# Nanobody mutations at the surface of a cupin type-2 domain

The nanobody covers a patch of strands and loops on a cupin type-2 domain-containing protein. Valines, a proline and a methionine form its nonpolar portion, with polar and charged groups around them. All structures and binding effects described here are computed, and none is measured.

Target: MPETNRGDYVQLDEKSQRRVLTYGDRLMLVEFRFKKGGVGQPHKHEEHEQAGYVAQGSFELVLGSEKKIVGQGDIYYAPKNTMHGVVALEDDSVIIDSFTPIRTDFL

Starting nanobody: QVQLAESGGGLVQPGGSLRLSCSASGGLDDLFNMGWYRQAPGKQRELVASIIFWADDVTNYADSVKGRFTISRDNVEKRVYLEMNNLKPEDTAVYYCNAIVGNDEYWGQGTQVTVSS

Here is the predicted structure of the unmutated complex.
């Protein structure tokens, strides 16, 4: 299968990894994979919007001032300057995040 | 208004230990996590350790400090500690306390840790 602009897996820590799936001029799609207890450290982006889709597993999610559990098929949207973070609740938990503008720090 | 106060930095020889403390005060109703970042001269600030209150106090560590540093909290007070053992020269940096309260992020003023012979 041809894969345009796909990156390699980057091990972020013992419990998490990411891979750029594709990107163009303004859009980027990134896979994040977690073991149970893996942490997507809460943070916010001044320059990027981010939409996420839970492809597998489940997470505790903080988004802005909201905390909730999200599972397979759920989505979330982080506008610019919106705090977001996750903790994986089970092994093989996967988020697909889209970004605009692209995350050049992932390249 | 949230305020963070760090203490415990200083000069220590390689192999030594320090304990950093950070207390949070002010409007803390949605205190999601606290942690420690560090910044060495000429380098970007990096996460050292965090404790995630909204996820049953899950801890998160930078690979470079695992097994040597331990983050913990006081259950009664909004205070976190960083126990730093087997310190190395590359641990030399300004250490910043960090807290996330709702949609906002807060930083302390920083405390210098210097590891030198």
């Amino acid at each position: 299968m041809p894969e345009t602009n796909r990156g390699d897996y980057v091990q972020l820590d013992e419990k998490s990894q990411r891979r750029v799936l594709t990107y163009g001029d303004r859009l980027m799609l990134v896979e994040f994979r977690f073991k149970k207890g893996g942490v997507g450290q809460p943070h916010k982006h001044e320059e990027h919007e981010q939409a996420g889709y839970v492809a597998q597993g489940s997470f505790e999610l903080v988004l802005g001032s909201e905390k909730k559990i999200v599972g397979q098929g759920d989505i979330y949207y982080a506008p610019k300057n919106t705090m977001h973070g996750v903790v994986a609740l089970e092994d093989d938990s996967v988020i697909i995040d889209s970004f605009t503008p692209i995350r050049t720090d992932f390249l | 208004q949230v305020q963070l106060a760090e203490s415990g930095g200083g000069l220590v020889q390689p192999g030594g230990s320090l304990r950093l403390s950070c207390s949070a005060s002010g409007g803390l109703d949605d205190l999601f996590n606290m942690g420690w970042y560090r910044q060495a001269p000429g380098k970007q600030r990096e996460l050292v350790a965090s404790i995630i209150f909204w996820a049953d106090d899950v801890t998160n560590y930078a690979d470079s400090v695992k097994g040597r540093f331990t983050i913990s909290r006081d259950n009664v007070e909004k205070r976190v500690y960083l126990e730093m053992n087997n310190l190395k020269p590359e641990d030399t940096a300004v250490y910043y306390c960090n807290a996330i309260v709702g949609n906002d992020e807060y930083w302390g003023q920083g405390t210098q840790v210097t590891v030198s012979s």

Residues are numbered sequentially along each chain, rather than by an antibody scheme. Every mutation is in the binder and is made on the current lead, initially the starting nanobody.

## 1. A55→M and V58→P

This mutant is predicted to bind more weakly than the start. In CDR2, A55 rests against target V87, while V58 only grazes target G37, V39 and V87. No reliable pose emerges. Methionine may crowd the surface, or proline may distort the backbone.

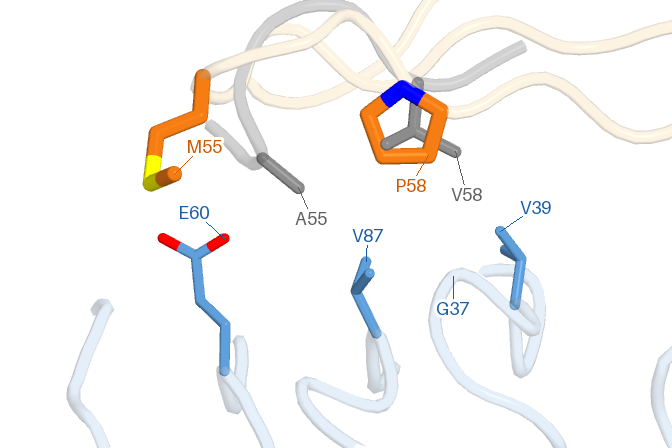
V58→P and A55→M near target G37, V39, E60 and V87, with old side chains gray, new ones orange and target residues blue. Only one of the repeated predictions is pictured each time, with dashes for its possible hydrogen bonds; only those that persist from model to model count as bonds in the text.

## 2. G102→F and N103→I

These CDR3 mutations are expected to reduce affinity sharply. G102 skims target G64, S65 and M83. N103 hydrogen-bonds to the backbone of target N81 and M83, and through its own backbone to K44. The mutant cannot be placed with confidence, plausibly because isoleucine lacks the side-chain amide or phenylalanine lacks room.

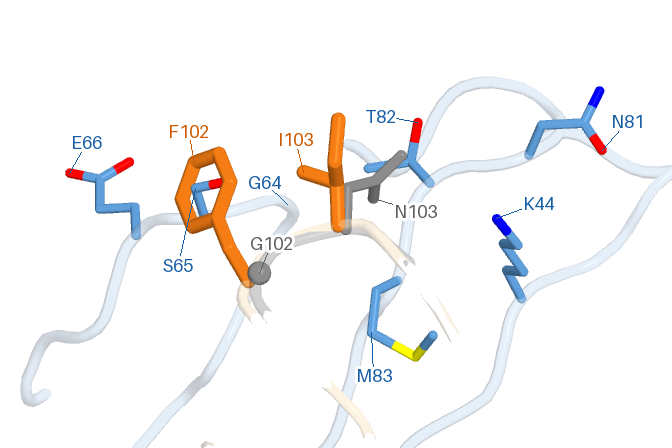
N103→I and G102→F, laid onto the earlier pose, near target K44, G64, S65, N81 and M83.

## 3. F32→Q and V58→T

The pair is predicted to stabilize the complex and becomes the current lead. In CDR1, F32 lies against target V62, S65 and K67, whereas Q32 hydrogen-bonds to the backbone of target G64. T58 remains peripheral, like the valine it replaces.

Elsewhere, binder D30 and N60 gain hydrogen bonds to target S65 and Q41, respectively, and binder I52 reaches target P42. These additions may explain the gain, though neither mutation is isolated.

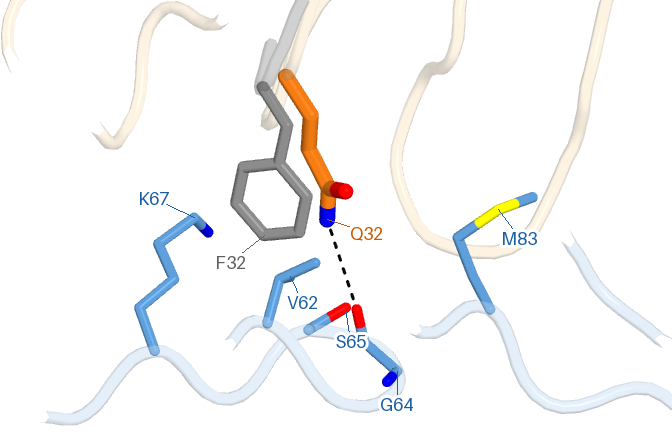
F32→Q beside target V62, G64, S65, K67 and M83.

## 4. I52→Y and N103→G

Much weaker binding is predicted for this mutant. In the current lead, I52 of CDR2 covers target V39 and P42, and N103 adds contact with target T82 to its hydrogen bonds. The mutant's orientation is uncertain. Glycine removes the amide and may loosen CDR3, but its effect cannot be separated from the tyrosine's here.

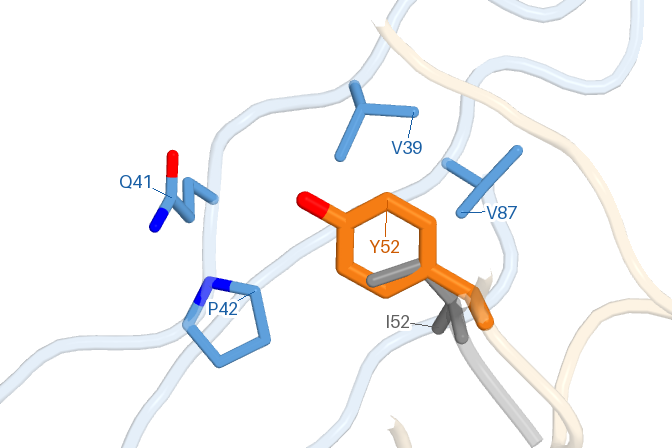
I52→Y beside target V39, Q41, P42 and V87.

## 5. T58→S and D104→T

Together, these mutations are expected to reduce affinity. S58 brushes only target V87, and T104 makes no lasting contact, whereas D104 of CDR3 forms a salt bridge with target K44. Binder N103 gains packing against target M83, but binder I52 leaves target V39. Losing the charge pair is a plausible cause.

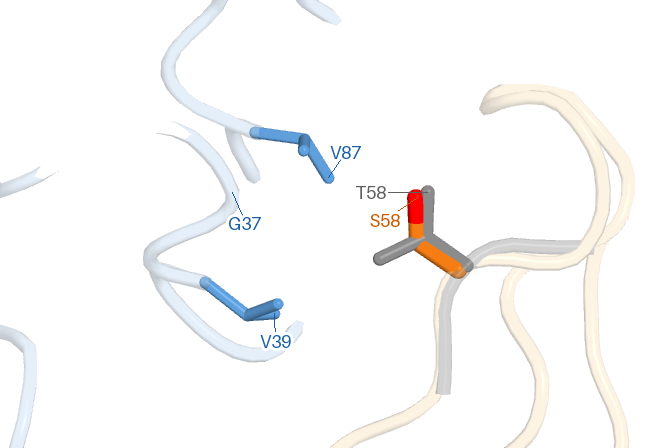
T58→S near target G37, V39 and V87.

## 6. I52→K and N103→S

This combination is predicted to destabilize the complex severely, and it yields no dependable pose. Lysine brings a charge to the position facing nonpolar target V39 and P42. Serine is polar but probably too short to reproduce asparagine's bonds to the backbone of target N81 and M83.

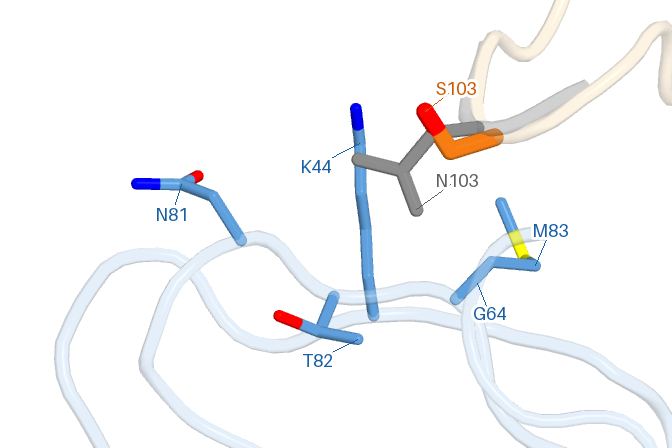
N103→S, laid onto the earlier pose, near target K44, G64, N81, T82 and M83.

## 7. D30→E and T58→P

The mutant is predicted to bind far more weakly. D30 in CDR1 hydrogen-bonds to target S65 and pairs with target K67, and glutamate keeps the charge but extends it by one carbon. No binding mode is resolved. Both mutants with P58 share this problem, suggesting a backbone constraint at a position with little target contact.

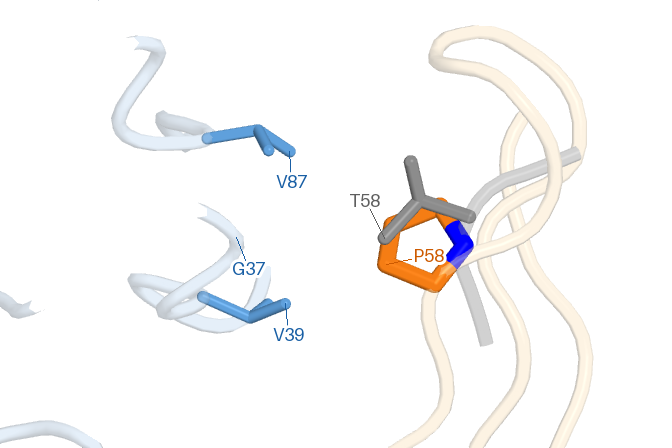
T58→P near target G37, V39 and V87.

## 8. S50→I and T59→R

A large loss of affinity is expected from these CDR2 mutations. S50 hydrogen-bonds to target Q41, while T59 scarcely meets target V39. Isoleucine replaces the hydroxyl with nonpolar bulk, and arginine adds a long, charged chain. Without a trustworthy pose, the cause remains open.

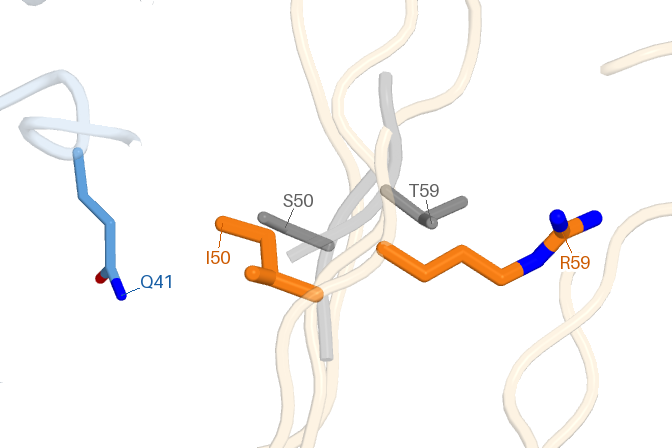
S50→I and T59→R, shown with target Q41.

## 9. S50→H and G102→Y

These mutations are predicted to destabilize the complex strongly. Rings replace the serine bonded to target Q41 and the glycine beside target G64, S65 and M83, and the placement again becomes uncertain. Every enlargement tried at either position accompanies a large loss, suggesting limited space.

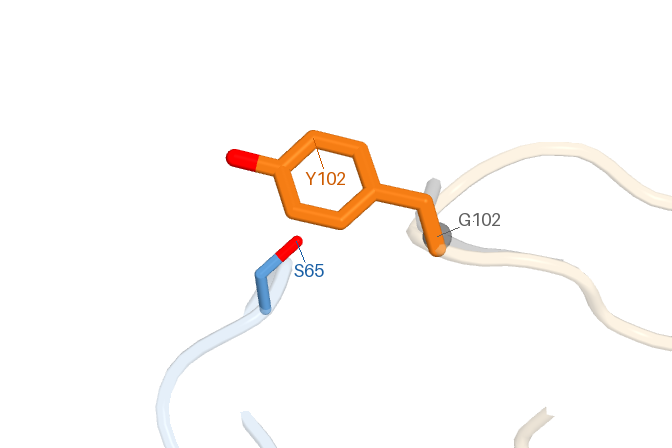
G102→Y, laid onto the earlier pose, beside target S65.

## 10. Q32→M and W54→H

The prediction for this mutant is weaker binding. M32 touches target V62 and S65 but loses the hydrogen bond to G64. W54 in CDR2 spans target E60, L61, V62, K67 and G85 through V87, of which H54 retains only E60, V62 and K67. The smaller, more polar ring probably suits this valine-rich patch less well.

Binder D30 and D63 also lose hydrogen bonds to target S65 and E14, respectively, and binder I52 leaves target P42.

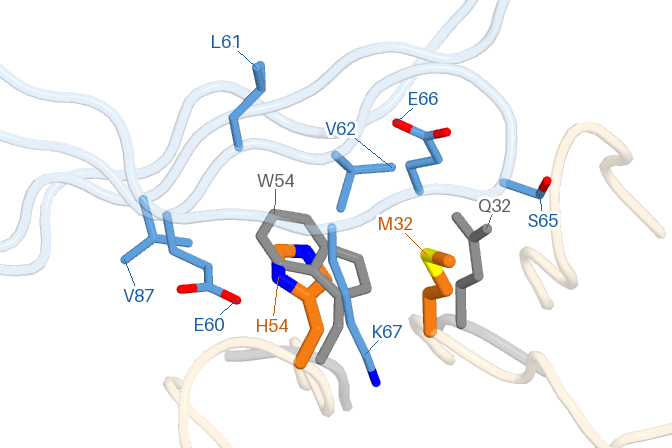
W54→H and Q32→M among target E60, L61, V62, S65, K67 and V87.

## 11. Q32→I and I52→H

This pair is expected to reduce affinity. I32 meets target V62 without bonding to G64, and H52 trades target V39 and P42 for V87. Binder N33 gains a hydrogen bond to target Q41, but binder D30 loses its bond to target S65, and binder W54 withdraws from target G85 and V86. The losses apparently outweigh the new contacts.

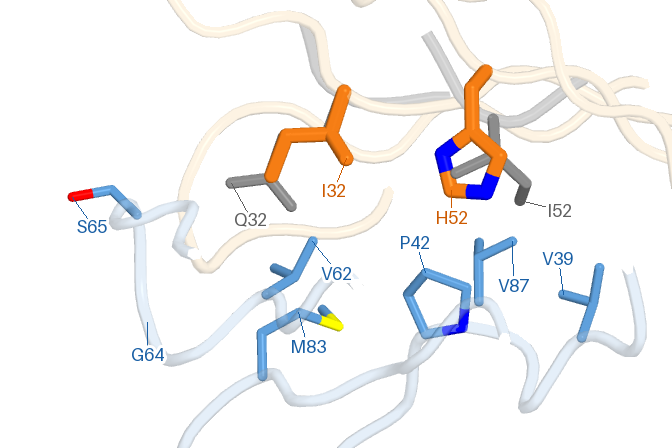
I52→H and Q32→I near target V39, P42, V62, G64 and V87.

## 12. I52→Y and W54→F

The mutant is predicted to bind more tightly and takes over as the current lead. Y52 keeps target V39 and P42 covered while adding both packing and a hydrogen bond at Q41. F54 contacts target P42, E60, V62, K67 and V87, giving up L61, G85 and V86.

Binder Y37 now also bonds to target Q41, as binder L47, S50 and N60 lose their contacts with it. Binder Q32 gains target V62, and binder A55 gains target E60. Y52 also occurs in mutant 4, so that result may reflect the loss of N103, or the tyrosine may need the smaller ring at position 54.

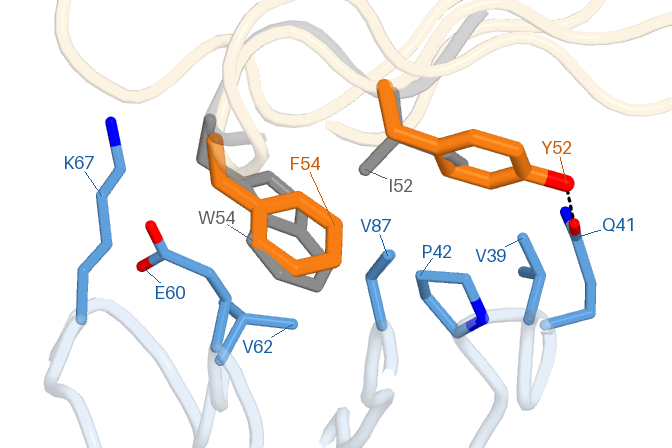
W54→F and I52→Y against target V39, Q41, P42, E60, V62, K67 and V87.

## 13. Q32→W and D104→E

These mutations are predicted to destabilize the complex. W32 lies against target V62 and S65 but lacks glutamine's bond to G64, while E104 preserves the salt bridge with target K44. Hydrogen bonds to target Q41 shift from binder Y37 and Y52 to binder N33 and S50, and Y52 no longer packs there. That rearrangement and the missing G64 bond may account for the loss.

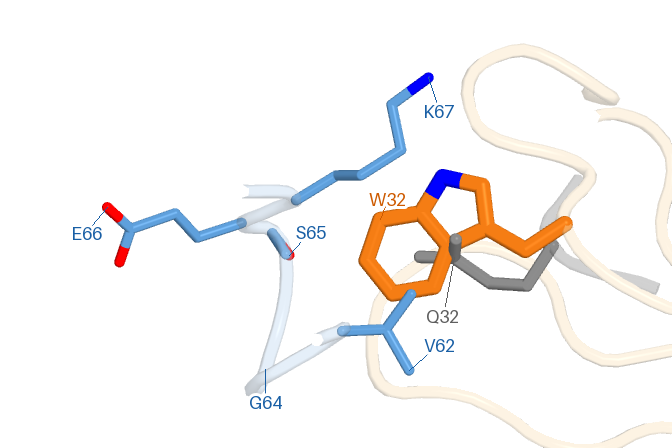
Q32→W beside target V62, G64, S65, E66 and K67.

## 14. Q32→W and N33→T

Lower affinity is expected for this CDR1 pair. W32 now spreads over target V62, S65, E66 and K67 and keeps the hydrogen bond to the G64 backbone. T33 presses on target P42, whereas N33 only grazes Q41 and P42. These broader contacts do not explain the result.

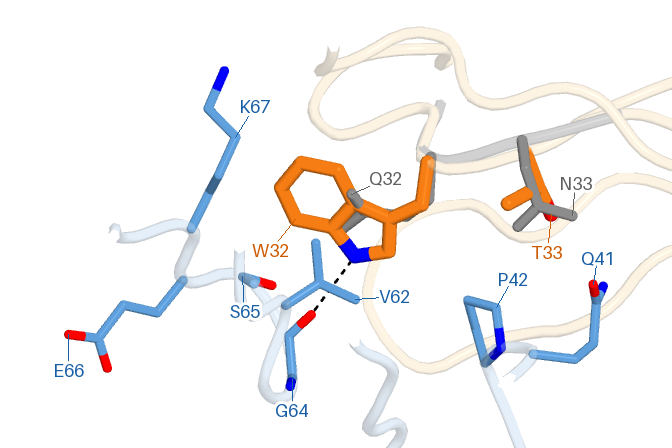
Q32→W and N33→T near target Q41, P42, V62 and G64 through K67.

## 15. Y52→D and I100→Y

This mutant is predicted to bind much more weakly, with no credible pose. Aspartate replaces the ring covering target V39, Q41 and P42 with a short, charged group. I100 in CDR3 fits against target P42 and M83, where tyrosine may be too large. Either mutation could disturb the packing around the proline.

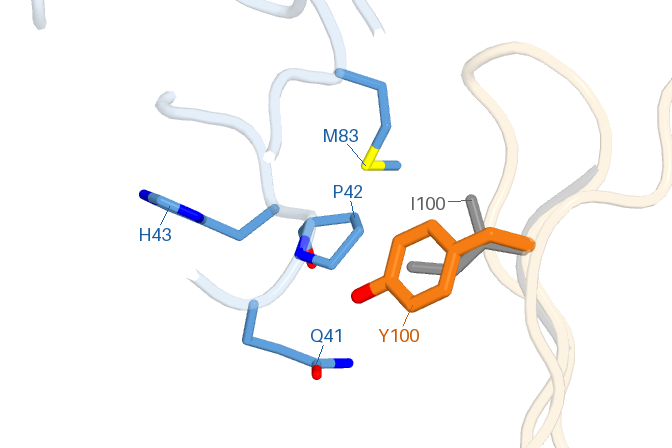
I100→Y, laid onto the earlier pose, near target Q41, P42, H43 and M83.

## 16. Q32→W and N33→S

These mutations are expected to enhance affinity greatly, and the mutant becomes the current lead. W32 covers target V62, S65, E66 and K67 and bonds to the G64 backbone, while S33 makes no persistent target contact.

Mutant 14 has the same tryptophan contacts and differs only by threonine's methyl group, which isolates position 33. The smaller serine may avoid crowding target P42 or let CDR1 settle with less strain.

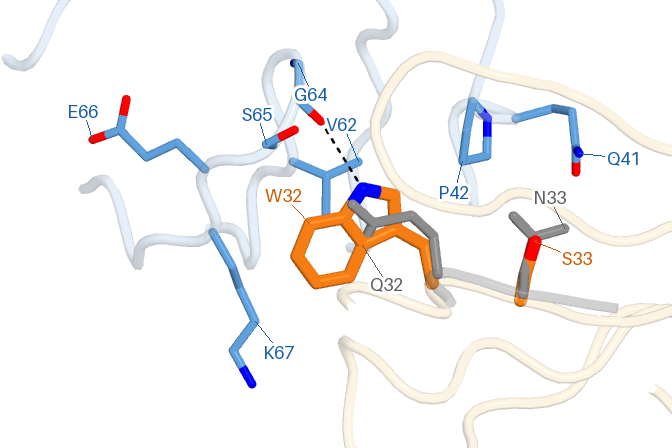
Q32→W and N33→S near target Q41, P42, V62 and G64 through K67.

## Final design and target preferences

Mutant 16 is the best design overall, carrying F32→W, N33→S, I52→Y, W54→F and V58→T. Its interface is modelled with confidence, and it is predicted to bind far more tightly than the start.

Final nanobody: QVQLAESGGGLVQPGGSLRLSCSASGGLDDLWSMGWYRQAPGKQRELVASIYFFADDTTNYADSVKGRFTISRDNVEKRVYLEMNNLKPEDTAVYYCNAIVGNDEYWGQGTQVTVSS

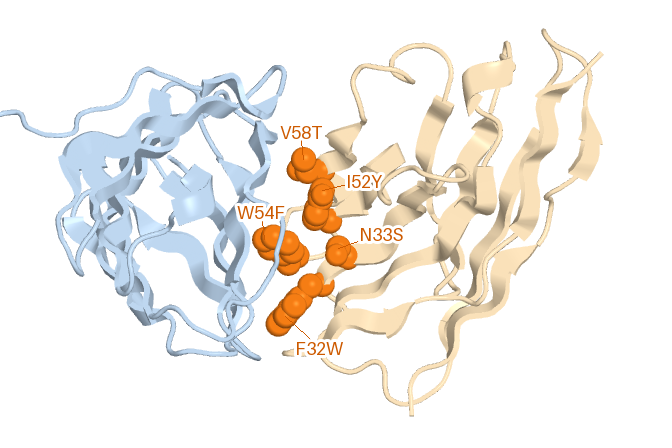
The final complex, with the target pale blue, the binder pale orange and side chains that differ from the start as orange spheres.

The predictions favor aromatic coverage combined with specific hydrogen bonds. Binder W32, paired with a small S33, covers target V62 and S65 through K67 while bonding to G64. Binder Y52 spans target V39, Q41 and P42 and bonds to Q41, while binder F54 covers the patch around target V62 and V87.

They also favor keeping the binder's nonpolar I100 against target P42 and M83, its N103 amide at the backbone of target N81 and M83, and its acidic D104 opposite target K44. In the framework, binder K66 pairs with target E14.

Although mutations are tested only in pairs, the predictions argue against proline at binder position 58, bulk at 50 or 102, charge at 52, histidine at 52 or 54, replacing N103, and threonine at 33 beside W32.